The surface this nanobody came to cover, on a bacterial TfoX N-terminal domain-containing protein, was made of several strands, the helices beside them and a few loop residues. It mixed aromatic and aliphatic side chains with polar and charged ones. All structures and binding outcomes here came from computation, and none was measured.

Target sequence: MFGGYGLYHCSKFFGIIHKGRLYFKVTPKTISLYKGHGMKPFRPNAKQTLKSFYEMPPDILEDAERLVAWAQEAGKK

Starting nanobody (VHH, 118 residues): EVQLVESGGGLVQPGGSLRLSCTASGMISGLIFMGWYRQAPGNQRELAATIFVGGATRYADSVKGRFTISRDKNTVYLQMNSLKPEDTAVYYCHLLLLNSGFRFRSYWGQGTQVTVSS

Predicted starting complex, target first:
Amino acid sequence: MFGGYGLYHCSKFFGIIHKGRLYFKVTPKTISLYKGHGMKPFRPNAKQTLKSFYEMPPDILEDAERLVAWAQEAGKK
Amino acid sequence: EVQLVESGGGLVQPGGSLRLSCTASGMISGLIFMGWYRQAPGNQRELAATIFVGGATRYADSVKGRFTISRDKNTVYLQMNSLKPEDTAVYYCHLLLLNSGFRFRSYWGQGTQVTVSS
């Protein structure tokens, strides 16, 4: 583990907590929402970027219904 | 159902300290984070501090070095030191869960008033 905490649903790895930030797996369908909020992909170190995981916007964390809409692709198989 | 019970607010002089606590009643399954938001009159609610599952923490820049969040099972604490008048706000406990049906559930406390005044 890259020094973070993995989030799973039905054995599907869909999220990462690392150094106080929450990242969700993105798809071609959802990635533009994350980028539109100015979010960046997960970088576990200076040389690596996990382009399939993007930071969750803080204002979305406050609203469980919006979180579900953003996260539902992340938990799919 | 989960209920959040907050305590520890009050009136304190600048430079003083307070310790907030928030206990989540009921079975907590699927915890993502617990934390504290605050809202001063006329302002939007803002994050003060968060503790995630696994122990990682996050702080607003305005409270770094002065506030410390910690968790013991279903209780989250906010130690607030070196309090300033700008810290005056209602402080809300916040909890995020992910249930078995891939549903996020957000819970908020009723808030506790912190007033920093000479």

Numbering runs sequentially along each chain and follows no antibody scheme. Every mutation was in the binder, and the residues named as contact partners belong to the target. Each variant was compared with its parent, the best design up to that point.

The first variant changed phenylalanine 33 to leucine in CDR1, and glycine 54 to aspartate and alanine 56 to serine in CDR2. The starting design had no reliable placement on the target, so the old residues had no assignable contacts. The predicted effect on binding was strongly positive. Asp54 lay against the target's Tyr5 and Ile17, Ser56 met Lys19 and hydrogen-bonded to the Gly20 backbone, and Leu33 grazed Leu61 and Leu67. CDR2 may have gained an anchor while the smaller leucine eased crowding, though the contributions could not be separated. This variant became the parent.

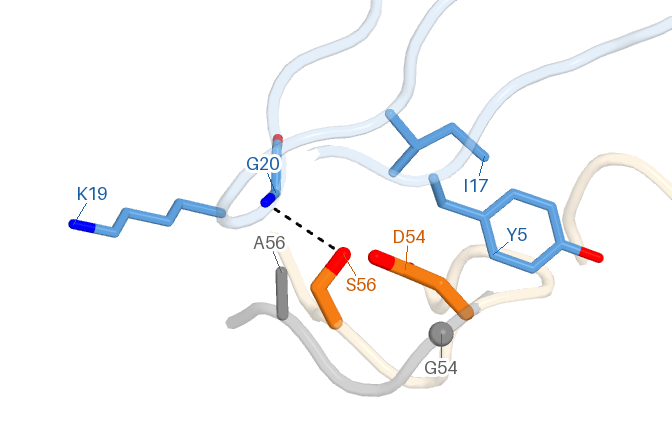
Alanine 56 to serine and glycine 54 to aspartate, with old side chains in gray, new ones in orange, and target Tyr5, Ile17, Lys19 and Gly20 in blue. Throughout, dashed lines are the polar contacts of just the one model drawn; the text counts only contacts that most of the models share.

The second variant combined aspartate 54 to tyrosine with two CDR3 mutations, serine 100 to asparagine and serine 106 to valine. Asp54 had rested on Tyr5 and Ile17, Ser100 had made a backbone hydrogen bond to His9, and Ser106 had brushed Ala64 and Val68. With these mutations, the modelled association seemed to deteriorate sharply. No dependable complex emerged, so crowding by the large ring at 54 was only a possible explanation.

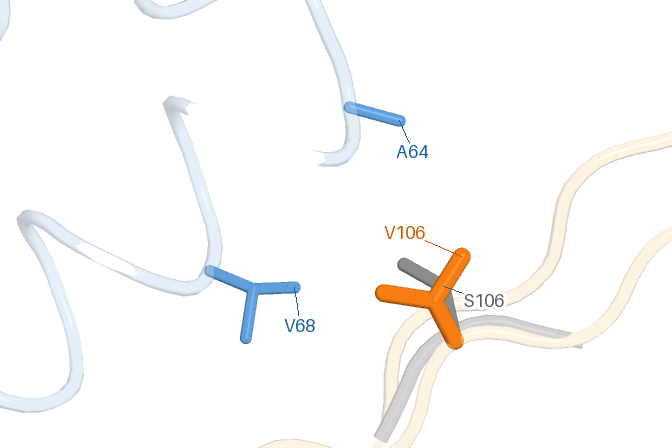
Serine 106 to valine beside target Ala64 and Val68, with the variant laid onto the parent's pose.

Next came aspartate 54 to tryptophan, threonine 57 to tyrosine and phenylalanine 102 to tyrosine. In CDR2, Asp54 had contacted Tyr5 and Ile17, and Thr57 had just reached Gly20. In CDR3, Phe102 had nestled among His9, Phe14, Ala74 and Gly75, with backbone hydrogen bonds to His9 and Gln72. This mutant was expected to bind far less avidly than the parent. It could not be placed reliably. All three side chains had grown, which may have spoiled the fit, but none could be blamed alone.

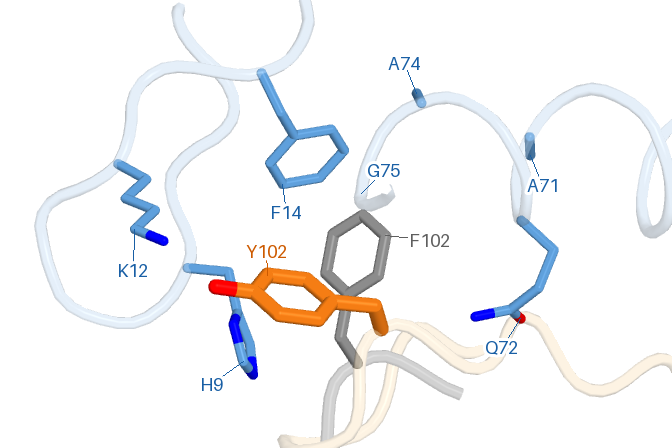
Phenylalanine 102 to tyrosine, overlaid on the parent's pose near target His9, Phe14, Ala71, Gln72 and Gly75.

The fourth variant changed serine 100 to phenylalanine and phenylalanine 102 to valine. Both old residues had bonded to His9 through the backbone, and the ring at 102 had also reached Phe14 and the target's last helix. Applied to the parent, the pair disfavored predicted binding. Phe100 found no lasting contact, and Val102 only skimmed His9 and Cys10. The binder's Phe104 lost Phe24, although its framework Tyr37 gained a hydrogen bond to the Leu61 backbone. Valine was probably too short to bridge strand and helix as the ring had.

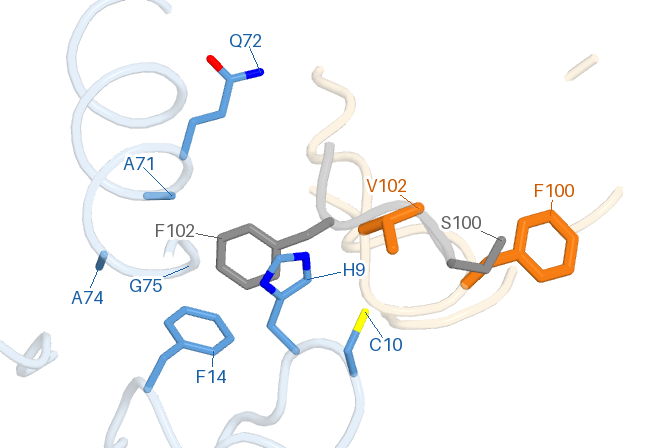
Phenylalanine 102 to valine and serine 100 to phenylalanine, with target His9, Cys10, Phe14 and Gln72.

The fifth variant took leucine 33 to phenylalanine and aspartate 54 to phenylalanine. Leu33 had lightly touched Leu61 and Leu67, while Asp54 had sat against Tyr5 and Ile17. Its computed grip on the target was much looser than before. There was no trustworthy pose to inspect. Either ring could have been too bulky, and the starting design, which also carried Phe33, had likewise failed to settle.

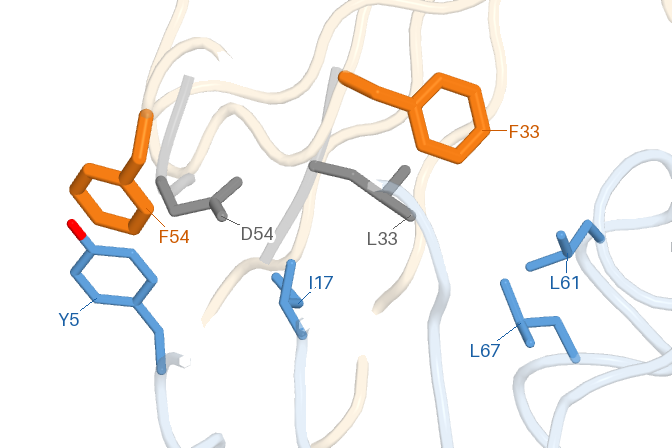
Aspartate 54 to phenylalanine and leucine 33 to phenylalanine, with target Tyr5, Ile17, Leu61 and Leu67.

Aspartate 54 to valine was then paired with phenylalanine 102 to isoleucine, altering the CDR2 contact with Tyr5 and Ile17 and the CDR3 contact around His9 and Phe14. The effect on modelled binding was strongly negative, and no convincing placement remained. Hydrophobicity alone was apparently insufficient: these branched side chains supplied neither aspartate's polar end nor phenylalanine's flat face.

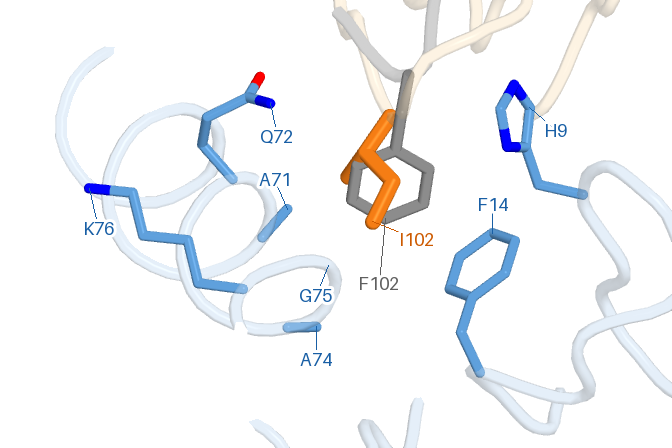
Phenylalanine 102 to isoleucine, superimposed on the parent's pose near target His9, Phe14, Ala74 and Gly75.

The seventh variant carried arginine 58 to leucine in CDR2 and serine 106 to tryptophan. Arg58 had leaned on Leu61 and formed a salt bridge with Glu62, and Ser106 had grazed Ala64 and Val68. With this pair, the predicted association seemed to deteriorate severely. The binder had no well-defined position. Losing the charge pair could have hurt, as could pushing an indole against the helix.

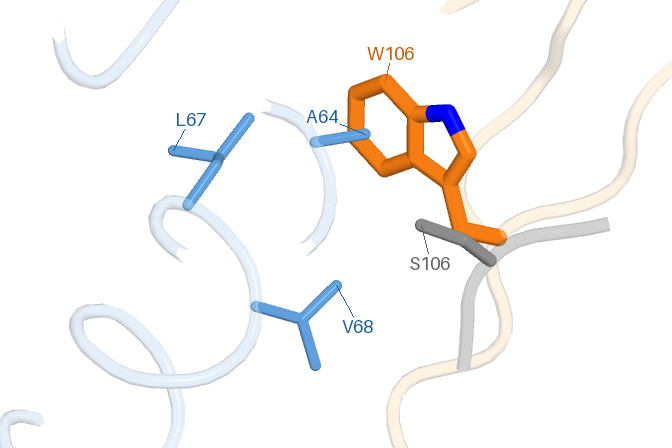
Serine 106 to tryptophan beside target Ala64, Leu67 and Val68.

The eighth variant changed arginine 58 to glutamine and, in CDR3, glycine 101 to leucine. Arg58 had engaged Leu61 and Glu62, whereas Gly101 had scarcely met His9. The mutant was expected to bind less avidly than the parent. Gln58 hydrogen-bonded to the Gly20 backbone, and Leu101 still only brushed His9. The binder's Tyr37 gained a bond to the Leu61 backbone and its Phe52 reached Leu22. These gains perhaps failed to repay the loss of arginine's contacts or glycine's flexibility.

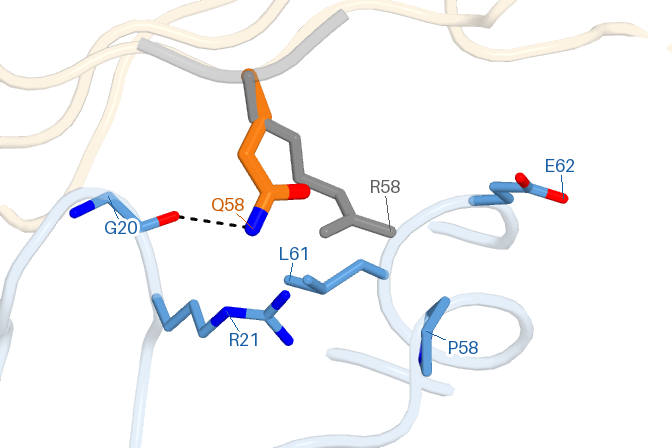
Arginine 58 to glutamine among target Gly20, Arg21, Pro58, Leu61 and Glu62.

Another variant combined phenylalanine 52 to leucine, serine 100 to asparagine and phenylalanine 102 to leucine. Phe52 in CDR2 had covered Ile17, Gly20 and Leu61, Ser100 had bonded to His9, and Phe102 had filled the site by His9 and Phe14. Applied to the parent, these mutations heavily disfavored computed binding. No credible pose was obtained. Removing a ring from each of two loops plausibly cost too much packing.

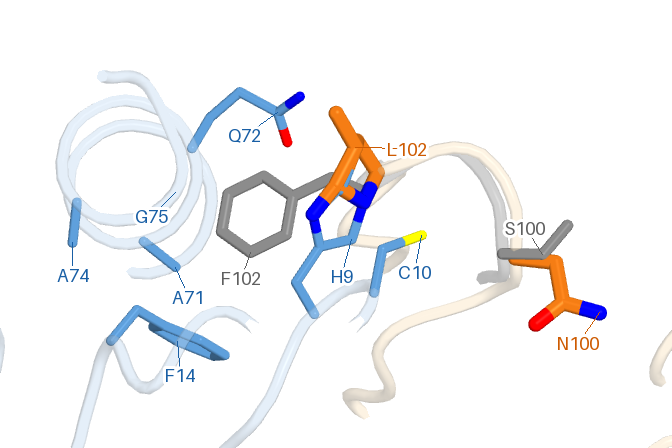
Phenylalanine 102 to leucine and serine 100 to asparagine, with target His9, Cys10, Phe14 and Gly75.

The tenth variant changed phenylalanine 102 to tyrosine and serine 106 to threonine. Phe102 had lain among His9, Phe14, Ala74 and Gly75, and Ser106 at the edge of Ala64 and Val68. Its predicted grip was tighter than before. Tyr102 kept the backbone bonds and most of the ring packing, and added hydrogen bonds to the backbone of Ala71 and Gly75. Thr106 settled against Val68, and the binder's Tyr37 bonded to the Glu62 backbone. The new hydroxyl probably suited the exposed backbone at the helix end, which suggested that the third variant had suffered from its CDR2 mutations. Both changes passed into the new parent.

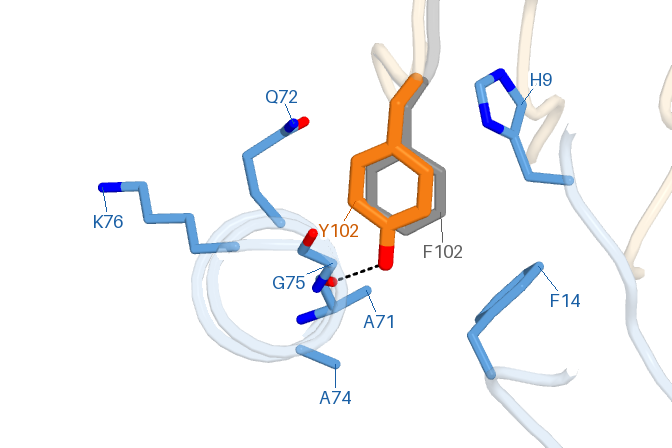
Phenylalanine 102 to tyrosine among target His9, Phe14, Ala71, Gln72 and Gly75.

Then came phenylalanine 52 to tyrosine, aspartate 54 to glutamate and tyrosine 102 to asparagine. Phe52 had touched Ile17, Gly20 and Leu61, Asp54 had met Tyr5 and Ile17, and Tyr102 had spanned from His9 and Phe14 to the helix end. The computed effect on binding was strongly negative. Tyr52 traded Leu61 for Leu22, Glu54 kept the same partners, and Asn102 held only His9. The binder's Asn99 and Ser100 lost their backbone bonds to His9, its Tyr37 switched from the Glu62 backbone to that of Leu61, and its Arg58 approached the like-charged Arg21. Losing the ring may have unsettled CDR3.

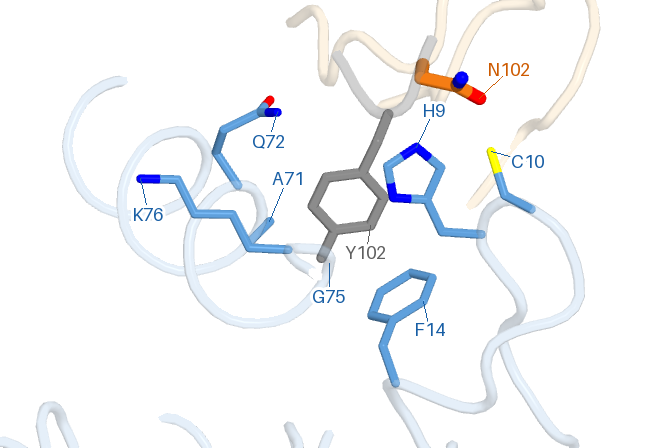
Tyrosine 102 to asparagine, with target His9, Phe14, Ala71, Gln72 and Gly75.

The twelfth variant changed leucine 98 to valine and threonine 106 to serine, both in CDR3. Leu98 had pressed against His9 and Phe14, and Thr106 against Val68. With these mutations, the modelled association seemed to improve. Val98 retained only Phe14, Ser106 lightly touched Ala64 and Val68, and the binder's Tyr102 lost its bond to the Ala71 backbone. The contacts did not explain the gain, although valine may have suited the loop's shape. This variant became the parent.

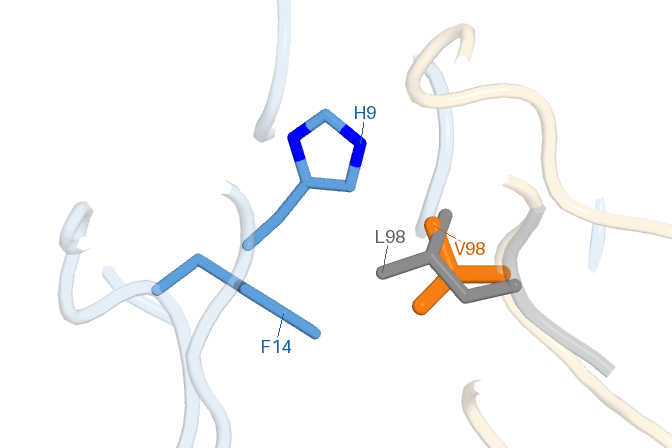
Leucine 98 to valine beside target His9 and Phe14.

The next variant paired tyrosine 102 to phenylalanine with arginine 103 to asparagine. Tyr102 had contacted His9, Phe14, Gln72 and Gly75, while its neighbor Arg103 had only grazed Gln72. This mutant was expected to bind less avidly than the parent. Phe102 kept the backbone bonds and also reached Lys12 and Ala74, and Asn103 still brushed Gln72. The binder's Tyr37 gained packing and a hydrogen bond at Ala64, but its Ser100 lost the bond to His9. The result fitted a preference for tyrosine, though losing arginine could equally have mattered.

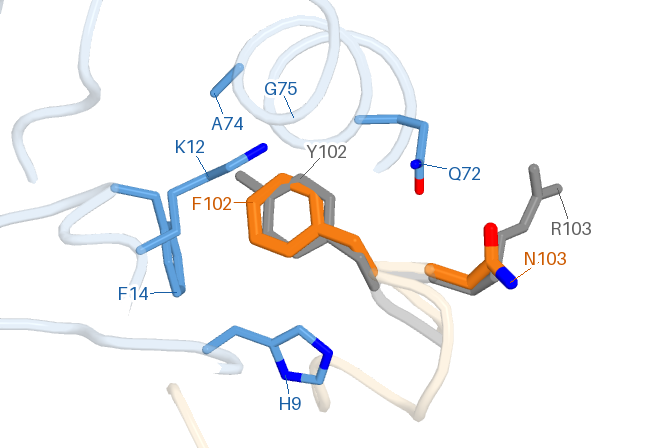
Tyrosine 102 to phenylalanine and arginine 103 to asparagine, with target His9, Lys12, Phe14, Gln72, Ala74 and Gly75.

The fourteenth variant carried isoleucine 32 to tyrosine in CDR1 and arginine 58 to valine. Ile32 had skimmed Leu7 and Ile17, and in this parent Arg58 had rested on Leu61 without the salt bridge. The pair strongly disfavored predicted binding. The pose shifted, leaving Tyr32 with no stable partner and Val58 against Arg21. The binder's Leu31 and Phe52 reached Tyr5, but Phe52 left Leu61. Its framework Leu47 left Glu62, and Tyr37 moved its bond from the Glu62 backbone to that of Pro58. Either old residue may have helped set the binder's orientation.

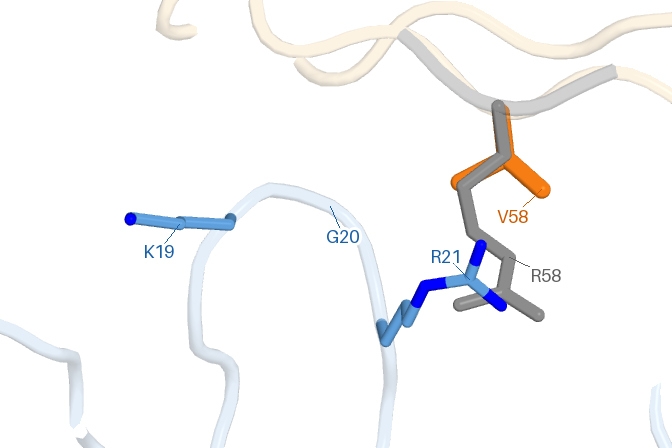
Arginine 58 to valine near target Lys19, Gly20 and Arg21, with the parent laid onto the variant's pose.

Phenylalanine 52 to leucine was then combined with glycine 101 to asparagine. Phe52 had spanned Ile17, Gly20 and Leu61, and Gly101 had just reached His9. The variant's modelled grip was looser than before. Leu52 kept only Ile17, Asn101 added no contact, and the binder's Ser56 lost its bond to the Gly20 backbone. Leucine probably lacked the breadth to cover strand, loop and helix together.

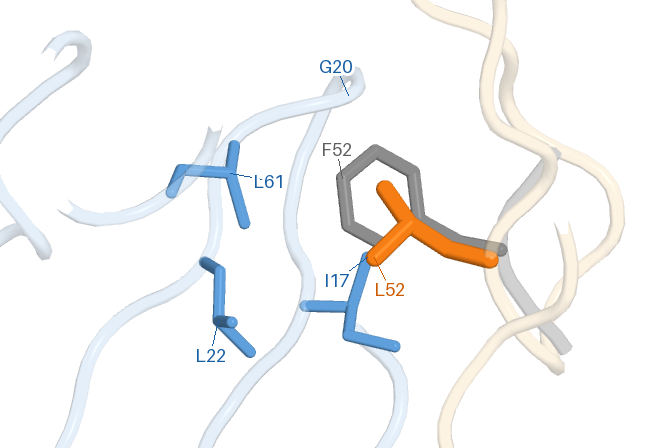
Phenylalanine 52 to leucine among target Ile17, Gly20, Leu22 and Leu61.

The sixteenth variant changed asparagine 99 to histidine and serine 106 to tryptophan in CDR3. Asn99 had made a backbone bond to His9, and Ser106 had brushed Ala64 and Val68. The predicted effect on binding was strongly negative. His99 preserved the bond, and Trp106 lay across Ala64, Leu67 and Val68. However, the binder's Phe52, His94 and Val98 lost Leu61, Ala64 and Phe14 respectively, and its Arg58 neared the positive Arg21. Its Tyr37 gained a bond to the Leu61 backbone. The indole may have made its own contacts by prying others apart.

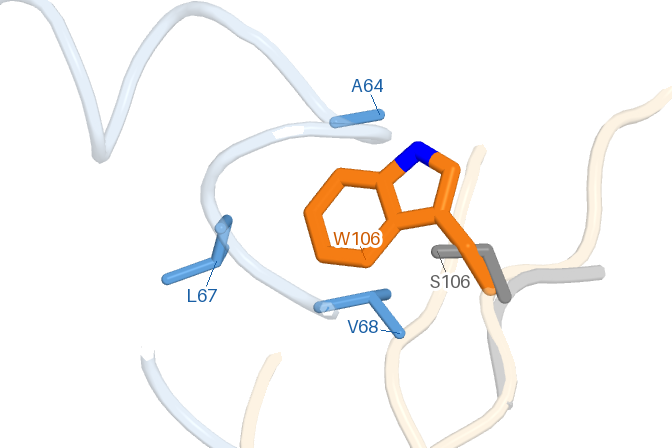
Serine 106 to tryptophan, with target Ala64, Leu67 and Val68.

The seventeenth variant took glycine 30 to asparagine in CDR1 and arginine 103 to asparagine. Gly30 had made no persistent contact, and Arg103 had lightly touched Gln72. With these mutations, the computed association seemed to deteriorate greatly. Asn30 also lacked a steady partner, and Asn103 grazed Val68. The binder's Tyr37 and Ser100 lost their bonds to Glu62 and His9 respectively. Contacts at the mutated sites explained little, so altered loop shape was a possible cause.

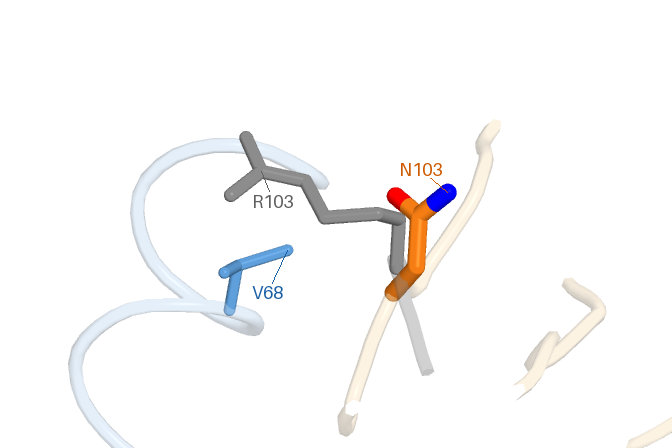
Arginine 103 to asparagine near target Val68, with the parent laid onto the variant's pose.

The best design overall was the twelfth variant, which ranked far above the start and had a confidently predicted interface. It carried Leu33, Asp54, Ser56, Val98 and Tyr102, with position 106 back at serine.

Final sequence: EVQLVESGGGLVQPGGSLRLSCTASGMISGLILMGWYRQAPGNQRELAATIFVDGSTRYADSVKGRFTISRDKNTVYLQMNSLKPEDTAVYYCHLLLVNSGYRFRSYWGQGTQVTVSS

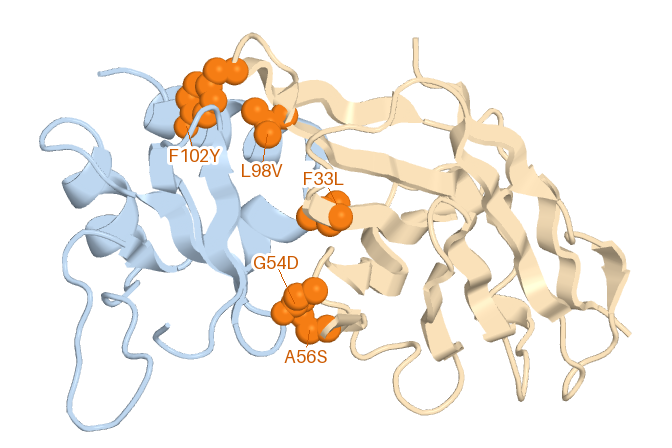
The whole final complex, with the target in pale blue, the binder in pale orange and side chains that differ from the start as orange spheres.

The predictions favored two aromatic anchors on the binder: phenylalanine at 52, spanning the target's Ile17, Gly20 and Leu61, and a ring at 102, apparently best as tyrosine, against His9, Phe14 and Gly75. Around the first, Val53 and Asp54 covered Tyr5, and the small, polar Ser56 bonded to the Gly20 backbone. Around the second, the hydrophobic Leu96, Val98 and Phe104 covered Leu67, Phe14 and Phe24, while the CDR3 backbone bonded to His9 and Gln72. The binder's Tyr37 and Leu47 met Glu62, its long Arg58 rested on Leu61, and its His94 and Trp108 met Ala64.

Because mutations always came in groups, the cautions were inferences. The predictions favored keeping aspartate at 54, a small serine or threonine at 106, the arginines at 58 and 103, and the glycines at 30 and 101. They went against variants with rings at 32, 33 or 54, tryptophan at 106, or a nonaromatic side chain at 52 or 102.